# A minibinder against an antibiotic biosynthesis monooxygenase

The target was an antibiotic biosynthesis monooxygenase from Pseudomonadota. Its binding site joined a helical stretch to neighbouring strands and a glycine-containing loop.

Target sequence: MILRKWTASIRTLDVEAYTRYVETTGAGDYRTTAGYLGHQIVVRTIGDGTSEFSTLSWWSSMEDIKAFAGENPEIARYYPEDDKYLLTRPETVEHYHVVSGAHPPG

Starting binder, 68 residues: SVRMQYELVKDAIRQMLGRGKIKSAWQLLKEYIEQFLDKKKAGELSETEIKMYISYIKELYGLIKANE

In silico complex, binder last:
Amino acid sequence: MILRKWTASIRTLDVEAYTRYVETTGAGDYRTTAGYLGHQIVVRTIGDGTSEFSTLSWWSSMEDIKAFAGENPEIARYYPEDDKYLLTRPETVEHYHVVSGAHPPG
Amino acid sequence: SVRMQYELVKDAIRQMLGRGKIKSAWQLLKEYIEQFLDKKKAGELSETEIKMYISYIKELYGLIKANE
Repeated sequence: MILRKWTASIRTLDVEAYTRYVETTGAGDYRTTAGYLGHQIVVRTIGDGTSEFSTLSWWSSMEDIKAFAGENPEIARYYPEDDKYLLTRPETVEHYHVVSGAHPPG
Repeated sequence: SVRMQYELVKDAIRQMLGRGKIKSAWQLLKEYIEQFLDKKKAGELSETEIKMYISYIKELYGLIKANE
């Protein structure tokens, strides 16, 4: 099982709007991909008017992720309006082997 | 949701106050109010959501005032 994690900085006031955008774009796309197991969007408030915004998704394998993300799954992909919200624009997405845990996704 | 956005703004204000950043806390409240007014003018808020914002703004104002 693989955890795919993308993290960026946004304004705290934008969290609700950007959450909706991500749920209709990136998260909307991978929900229909074979091997998708679930996702969460999580936020850490930094206290300077910004928040760390992370998408966490769980997958059966790297091969299944490639069906969604293409042959280079570590390269971040962006939708047209991401730049309206993003204060940072990471070039990569991190992947982790899930070696232990009780749950979730979801 | 309007509630989730409020909780995040409140958390940011509490962290600013804990670091002695009172001016930043007032600025964030000002921006939160401006966001509310913009959404209201755009017709994006229900009557219930407007009442929630007004209540939340009062709570945040009181929070900053008590800690400045």

The target's helical stretch contributed Thr12 to Ala17 and Arg20; its strands, Val43, Thr45 and Thr50; and its loop, Ile46 to Gly49. Binder helix 1 ran across these elements, while helix 2 lay against target Leu13.

Nothing here was measured: every structure and outcome was a computed prediction. Each round made one or more replacements in the parent, the best binder up to that point.

## The rim of the site and helix 2

Round 1 tested p.Arg19Ser in helix 1, where arginine hydrogen-bonded to the backbone of target Ile46. Once it was introduced, the predicted interaction persisted essentially unaltered, and the parent stayed. Serine made no lasting contact, suggesting that this bond contributed little.

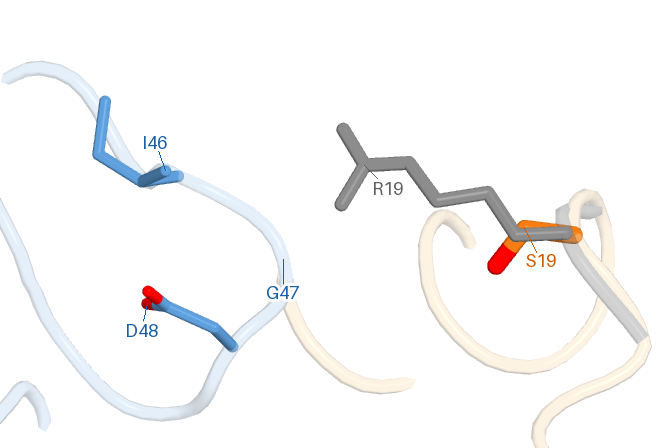
The p.Arg19Ser replacement near target Ile46, Gly47 and Asp48, with the old side chain gray, the new one orange and target residues blue. Here and below, any dashes link polar atoms that lie close in one sampled model; the discussion ignores those that don't recur across predictions.

Round 2 combined p.Glu31Met and p.Gln35Ile in helix 2. Glu31 grazed target Leu13, while Gln35 packed against it and bonded to its backbone. The variant showed a predicted affinity loss and was dropped. It could not be placed reliably on the target, leaving the cause open.

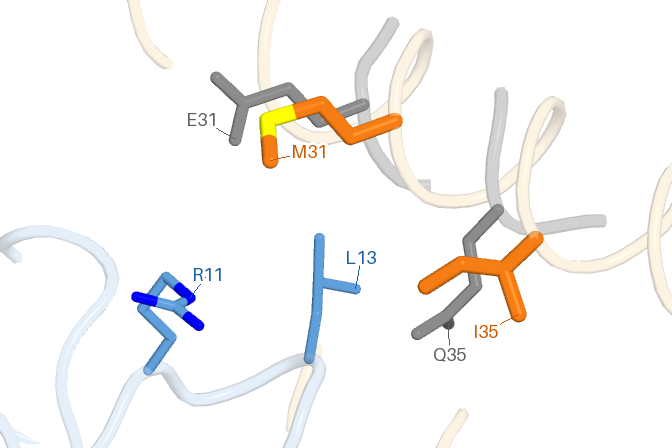
The p.Glu31Met and p.Gln35Ile replacements near target Arg11 and Leu13.

Round 3 changed the same Gln35 alone, with p.Gln35Tyr. Against the parent, its modelled binding was judged better, and it became the new parent. Tyrosine kept the packing on target Leu13 without the backbone bond, while binder Gln5 lost several contacts. An aromatic ring covering the hydrophobic leucine probably outweighed those losses.

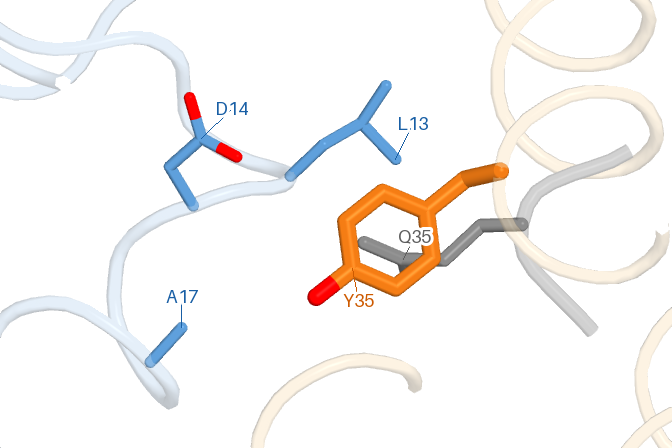
The p.Gln35Tyr replacement near target Leu13, Asp14 and Ala17.

## The target's loop and the binder's outer surface

Round 4 paired p.Ala12Asp in helix 1 with p.Ser55Arg in helix 3. Ala12 only brushed target Thr45 and Gly47; Ser55 had no stable contact. With both introduced, the predicted interaction strengthened greatly, and both were carried forward.

Asp12 packed against target Thr12, Gly47 and Gly49, hydrogen-bonding to the threonine and both glycine backbones despite the like charge of target Asp48 nearby. Binder Leu8, Asp11 and Gln15 also gained contacts with target Thr45. Glycines leave the backbone accessible, which plausibly suited a short carboxylate. Arg55 made no steady contact, although its contribution was not tested separately.

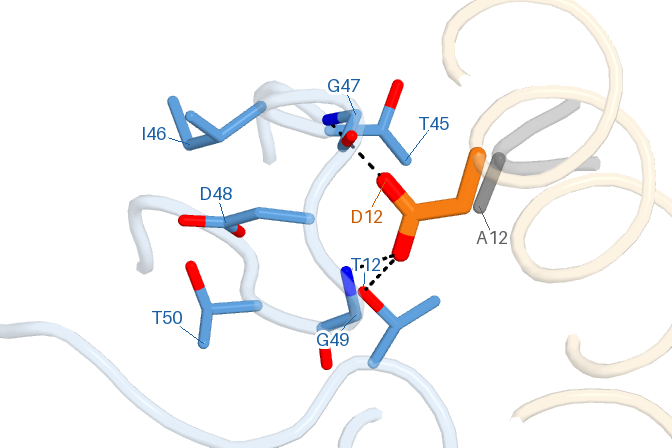
The p.Ala12Asp replacement near target Thr12 and Thr45 to Thr50.

Round 5 introduced p.Asp12Asn, at the centre of that network, and p.Glu31Trp, at the edge of target Leu13. The variant showed a large predicted affinity loss and was discarded. No trustworthy pose emerged, so neither the lost carboxylate nor the added bulk could be singled out.

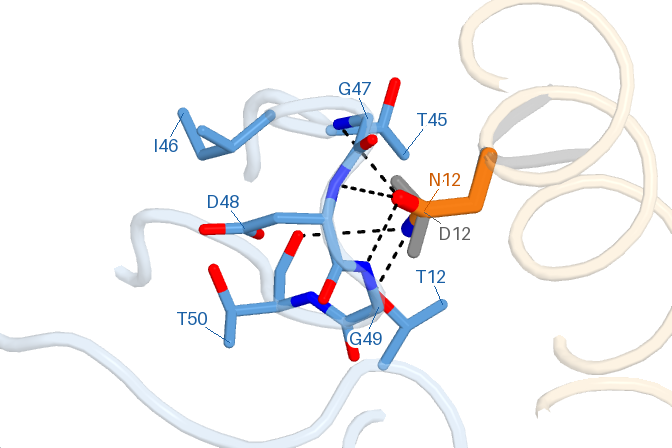
The p.Asp12Asn replacement near target Thr12 and Thr45 to Thr50.

Round 6 tested p.Lys41Ser, at a helix 2 position without steady target contact. Its modelled binding was judged equivalent, and the parent was kept. Serine also stayed clear of the target, which probably explained the indifference.

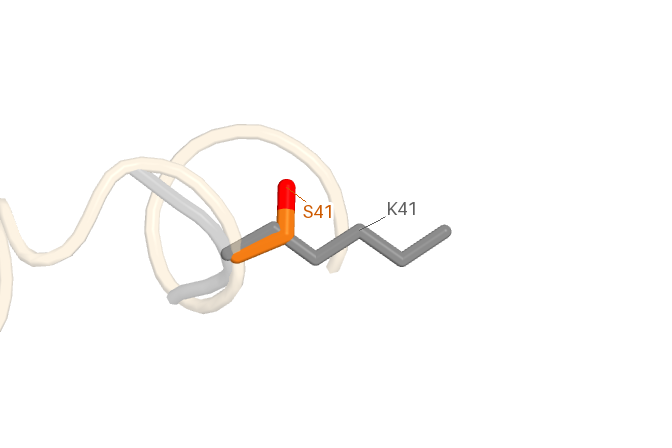
The p.Lys41Ser replacement, with no target residue close enough to draw.

Round 7 made p.Met16Glu in helix 1, where methionine rested on target Gly47 and Asp48. Once it was introduced, the predicted interaction weakened sharply, so methionine stayed. Glutamate touched Gly47 and bonded to the Asp48 backbone, but no longer packed on that residue; binder Arg19 and Leu28 each lost a contact too. Poorer coverage of the loop, perhaps compounded by charge repulsion, was a likely cause.

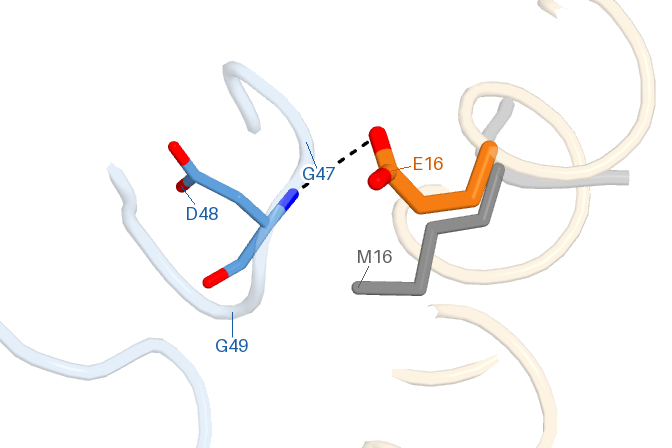
The p.Met16Glu replacement near target Gly47, Asp48 and Gly49.

## Around target Leu13 and Thr45

Round 8 tested p.Tyr32Trp in helix 2, where tyrosine packed on target Leu13. The variant carried a large predicted affinity loss and was set aside. Tryptophan still reached Leu13, but binder Tyr35 lost its packing there, Gln5 its backbone bond, and Leu8 its contact with target Val43. The larger ring may have disturbed a close fit.

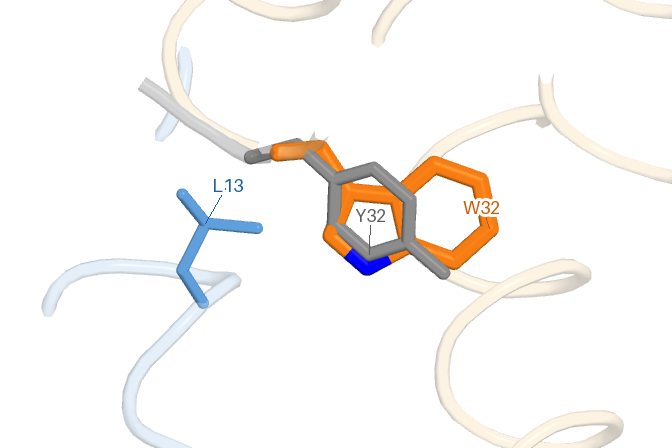
The p.Tyr32Trp replacement beside target Leu13.

Round 9 changed the same tyrosine with p.Tyr32His. Compared with the parent, its modelled binding was judged worse, and tyrosine remained. Histidine also packed on target Leu13, so the contacts offered no clear explanation; a smaller, more polar ring may have covered the leucine less well.

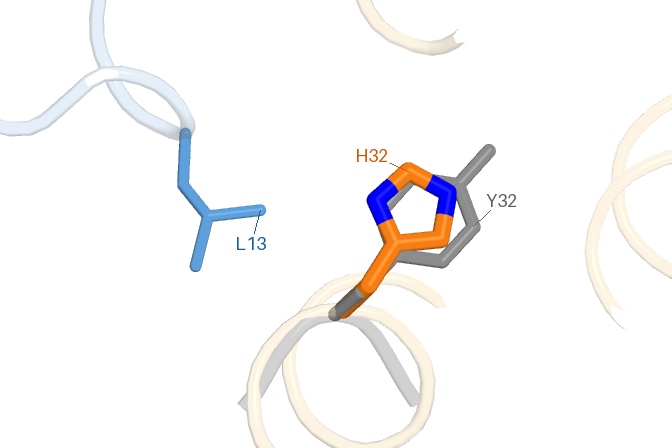
The p.Tyr32His replacement beside target Leu13.

Round 10 combined p.Gln15Asn and p.Glu31Ile. Gln15, in helix 1, bonded to the side chain and backbone of target Thr45 and packed on Gly47; Glu31 skimmed target Leu13. With both introduced, the predicted interaction weakened greatly, and neither was kept. Asn15 retained only the Gly47 contact. Binder Ile31 and Val9 now packed on Leu13, while Leu28 no longer did. Asparagine was probably too short to reach Thr45, though either replacement could have contributed.

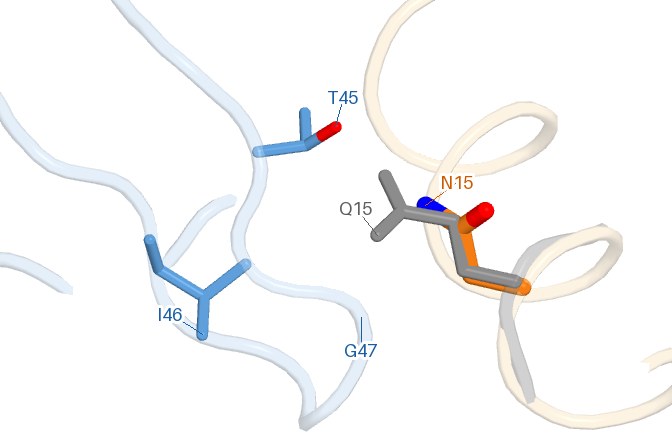
The p.Gln15Asn replacement near target Thr45, Ile46 and Gly47.

Round 11 paired p.Asp11Glu with p.Tyr35Phe. Asp11, in helix 1, packed against and hydrogen-bonded to target Thr45; Tyr35 lay on target Leu13. The variant showed a large predicted affinity loss and was dropped. Both new residues kept their packing, but Glu11 lacked the hydrogen bond, while binder Gln15 gained one to the target's Gly47 backbone. The longer acid or the missing tyrosine hydroxyl could have been responsible.

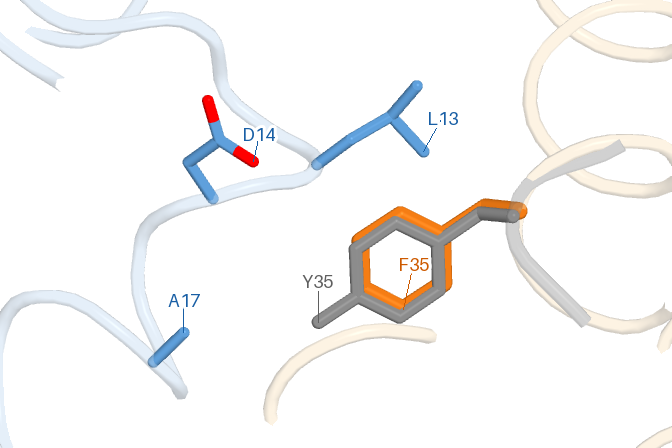
The p.Tyr35Phe replacement near target Leu13, Asp14 and Ala17.

Round 12 joined p.Glu31Trp and p.Tyr32His, whose original residues respectively grazed and packed on target Leu13. Modelled binding was judged far worse, and the parent stood. The contacts looked much as before. Since His32 alone had cost less, Trp31 probably added a penalty that they did not explain.

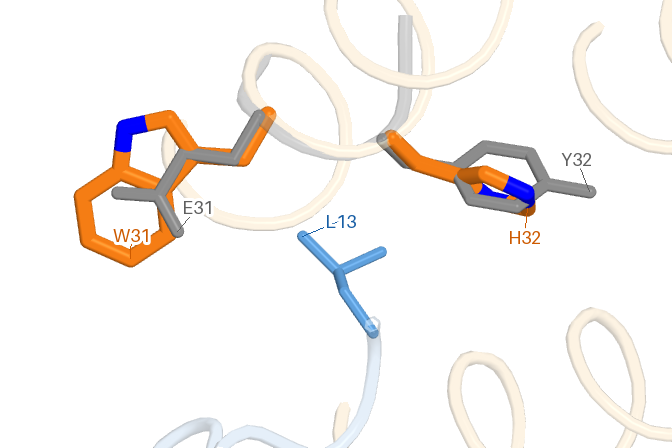
The p.Glu31Trp and p.Tyr32His replacements beside target Leu13.

## Helix 1 and its surroundings

Round 13 tested p.Asp11Gly, removing the side chain that bonded to and packed on target Thr45. Once it was introduced, the predicted interaction weakened, so aspartate stayed. Glycine scarcely reached Thr45. The lost bond was a likely cause, and glycine also tends to destabilize helices.

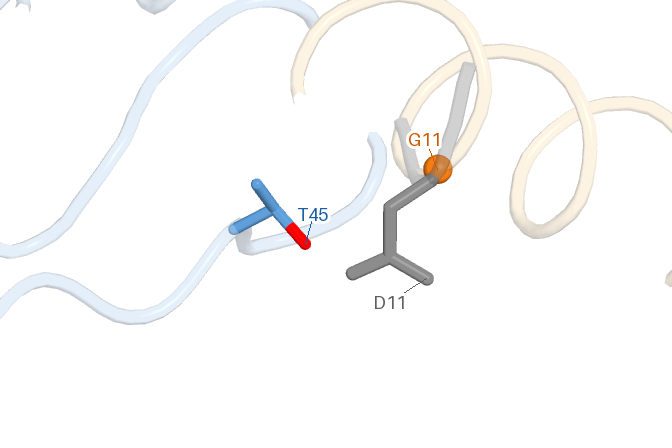
The p.Asp11Gly replacement beside target Thr45.

Round 14 tried p.Glu31Met alone, at the fringe of target Leu13. The variant showed approximate parity in predicted affinity and was not adopted. Methionine packed on Leu13 without evident benefit. This pointed to Ile35 as the problem in round 2, although the parent had since changed.

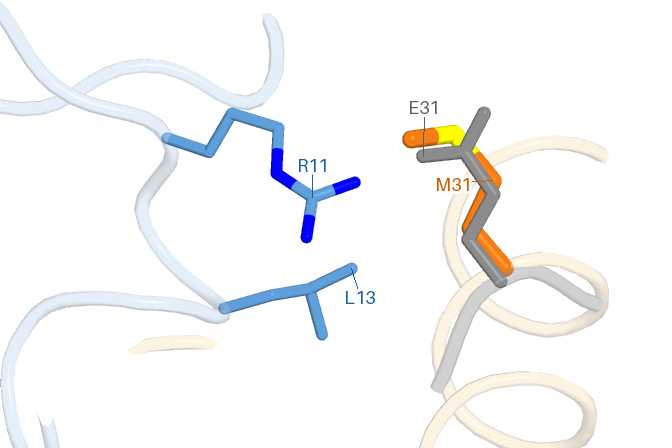
The p.Glu31Met replacement near target Arg11 and Leu13.

Round 15 made p.Met16Gln, where methionine covered target Gly47 and Asp48. Its modelled binding was judged worse, and it was discarded. Glutamine packed only on Gly47. Binder Val9 gained contact with target Leu13, but Asp12 lost its bond to Gly47 and Leu8 its contact with Val43. As glutamine is neutral, charge alone seemed insufficient to explain this position's preference.

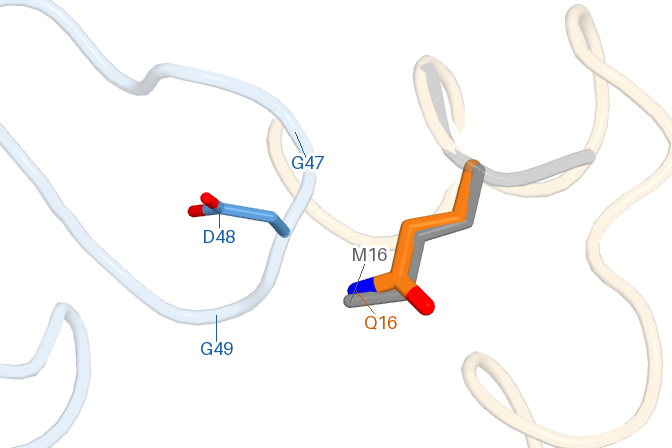
The p.Met16Gln replacement near target Gly47, Asp48 and Gly49.

Round 16 tested p.Asp12Gln, changing the residue bonded to target Thr12, Gly47 and Gly49. With it introduced, the predicted interaction weakened sharply, and aspartate was retained. Glutamine still bonded to Thr12 and the Gly49 backbone, but exchanged the Gly47 backbone for those of Ile46 and Thr50. Binder Asp11 and Gln15 lost contacts with target Thr45, and Gln15 with Gly47. The longer side chain apparently made its bonds at its neighbours' expense.

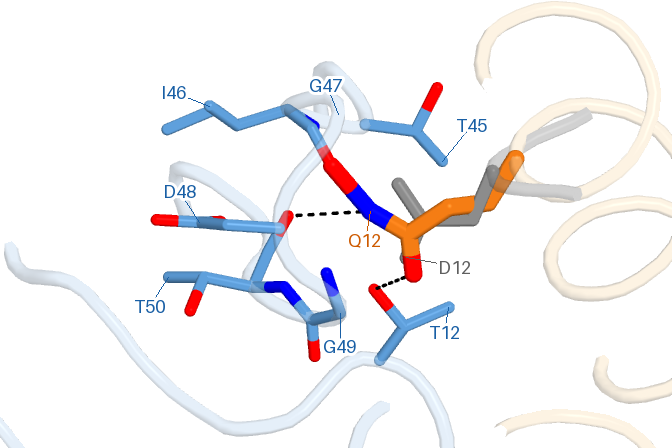
The p.Asp12Gln replacement near target Thr12 and Thr45 to Thr50.

Round 17 made p.Gln5Leu in helix 1, where glutamine bonded to the backbone of target Leu13. The variant showed a predicted affinity loss and was dropped. Leucine packed on Leu13 and binder Met4 reached target Val15, but Tyr35 lost its packing on Leu13, and Asp12 on Thr12. The new hydrophobic contacts seemingly could not repay these losses and the missing bond.

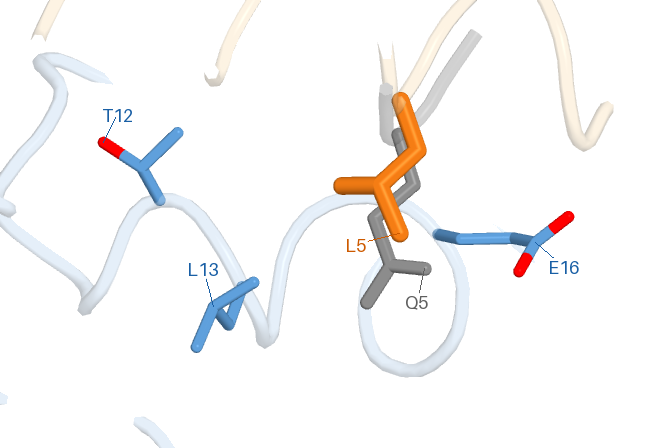
The p.Gln5Leu replacement near target Thr12, Leu13 and Glu16.

Round 18 tested p.Met16Leu, again changing the methionine over target Gly47 and Asp48. Its modelled binding was judged far worse, and methionine stayed. Leucine packed only on Gly47, and binder Leu28 lost contact with target Leu13. All the replacements here had given up packing on Asp48, suggesting that methionine's reach and shape mattered alongside its nonpolar character.

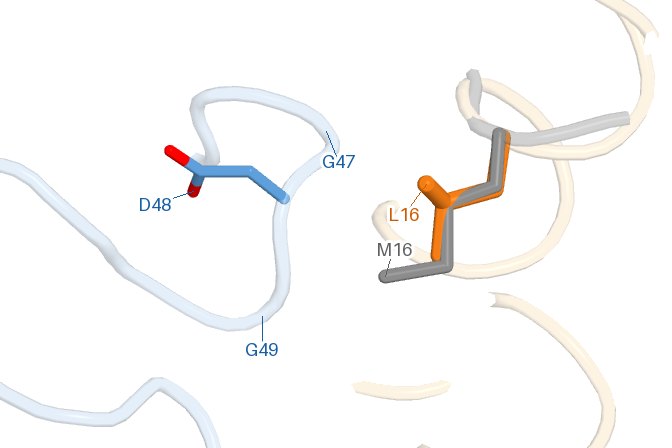
The p.Met16Leu replacement near target Gly47, Asp48 and Gly49.

Round 19 combined p.Asp38Glu in helix 2 and p.Gly62Arg in helix 3, neither position being in steady contact with the target. Once they were introduced, the predicted interaction remained about the same, and the parent was kept. Neither new side chain engaged the target, which probably explained the result.

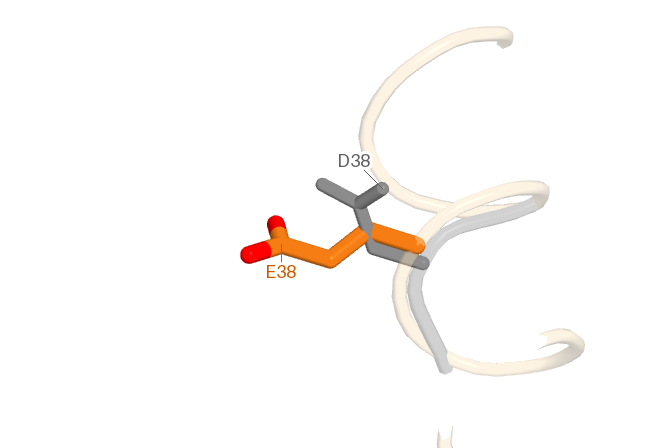
The p.Asp38Glu replacement, with no target residue close enough to draw.

## The interface as a whole

The best design came from round 4 and carried p.Ala12Asp, p.Gln35Tyr and p.Ser55Arg. It was predicted to bind far better than the starting binder, with a confidently modelled interface.

Final sequence: SVRMQYELVKDDIRQMLGRGKIKSAWQLLKEYIEYFLDKKKAGELSETEIKMYIRYIKELYGLIKANE

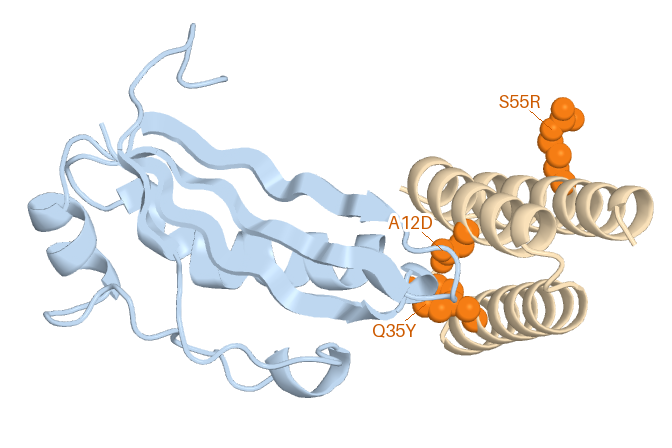
The final complex, with the target pale blue, the binder pale orange and side chains that differ from the start as orange spheres.

At the target's loop and Thr45, the predictions favored precisely sized polar residues: aspartate at binder position 12, facing target Thr12 and the glycine backbones, with Asp11 and probably Gln15 bonding to Thr45. They favored flexible, nonpolar methionine at position 16, across target Gly47 and Asp48. Around target Leu13, they favored tyrosines at binder positions 32 and 35, and glutamine at 5 to bond to its backbone. Binder Leu8 and Leu28 supplied further packing but were never varied.

The predictions disfavored a longer amide at binder position 12, glycine at 11, leucine at 5, tryptophan or histidine at 32, glutamate, glutamine or leucine at 16, and probably tryptophan at 31. The replacements tried at 19, 38, 41 and 62 mattered little. Overall, this target was predicted to prefer side chains that fitted closely while preserving their neighbours' contacts.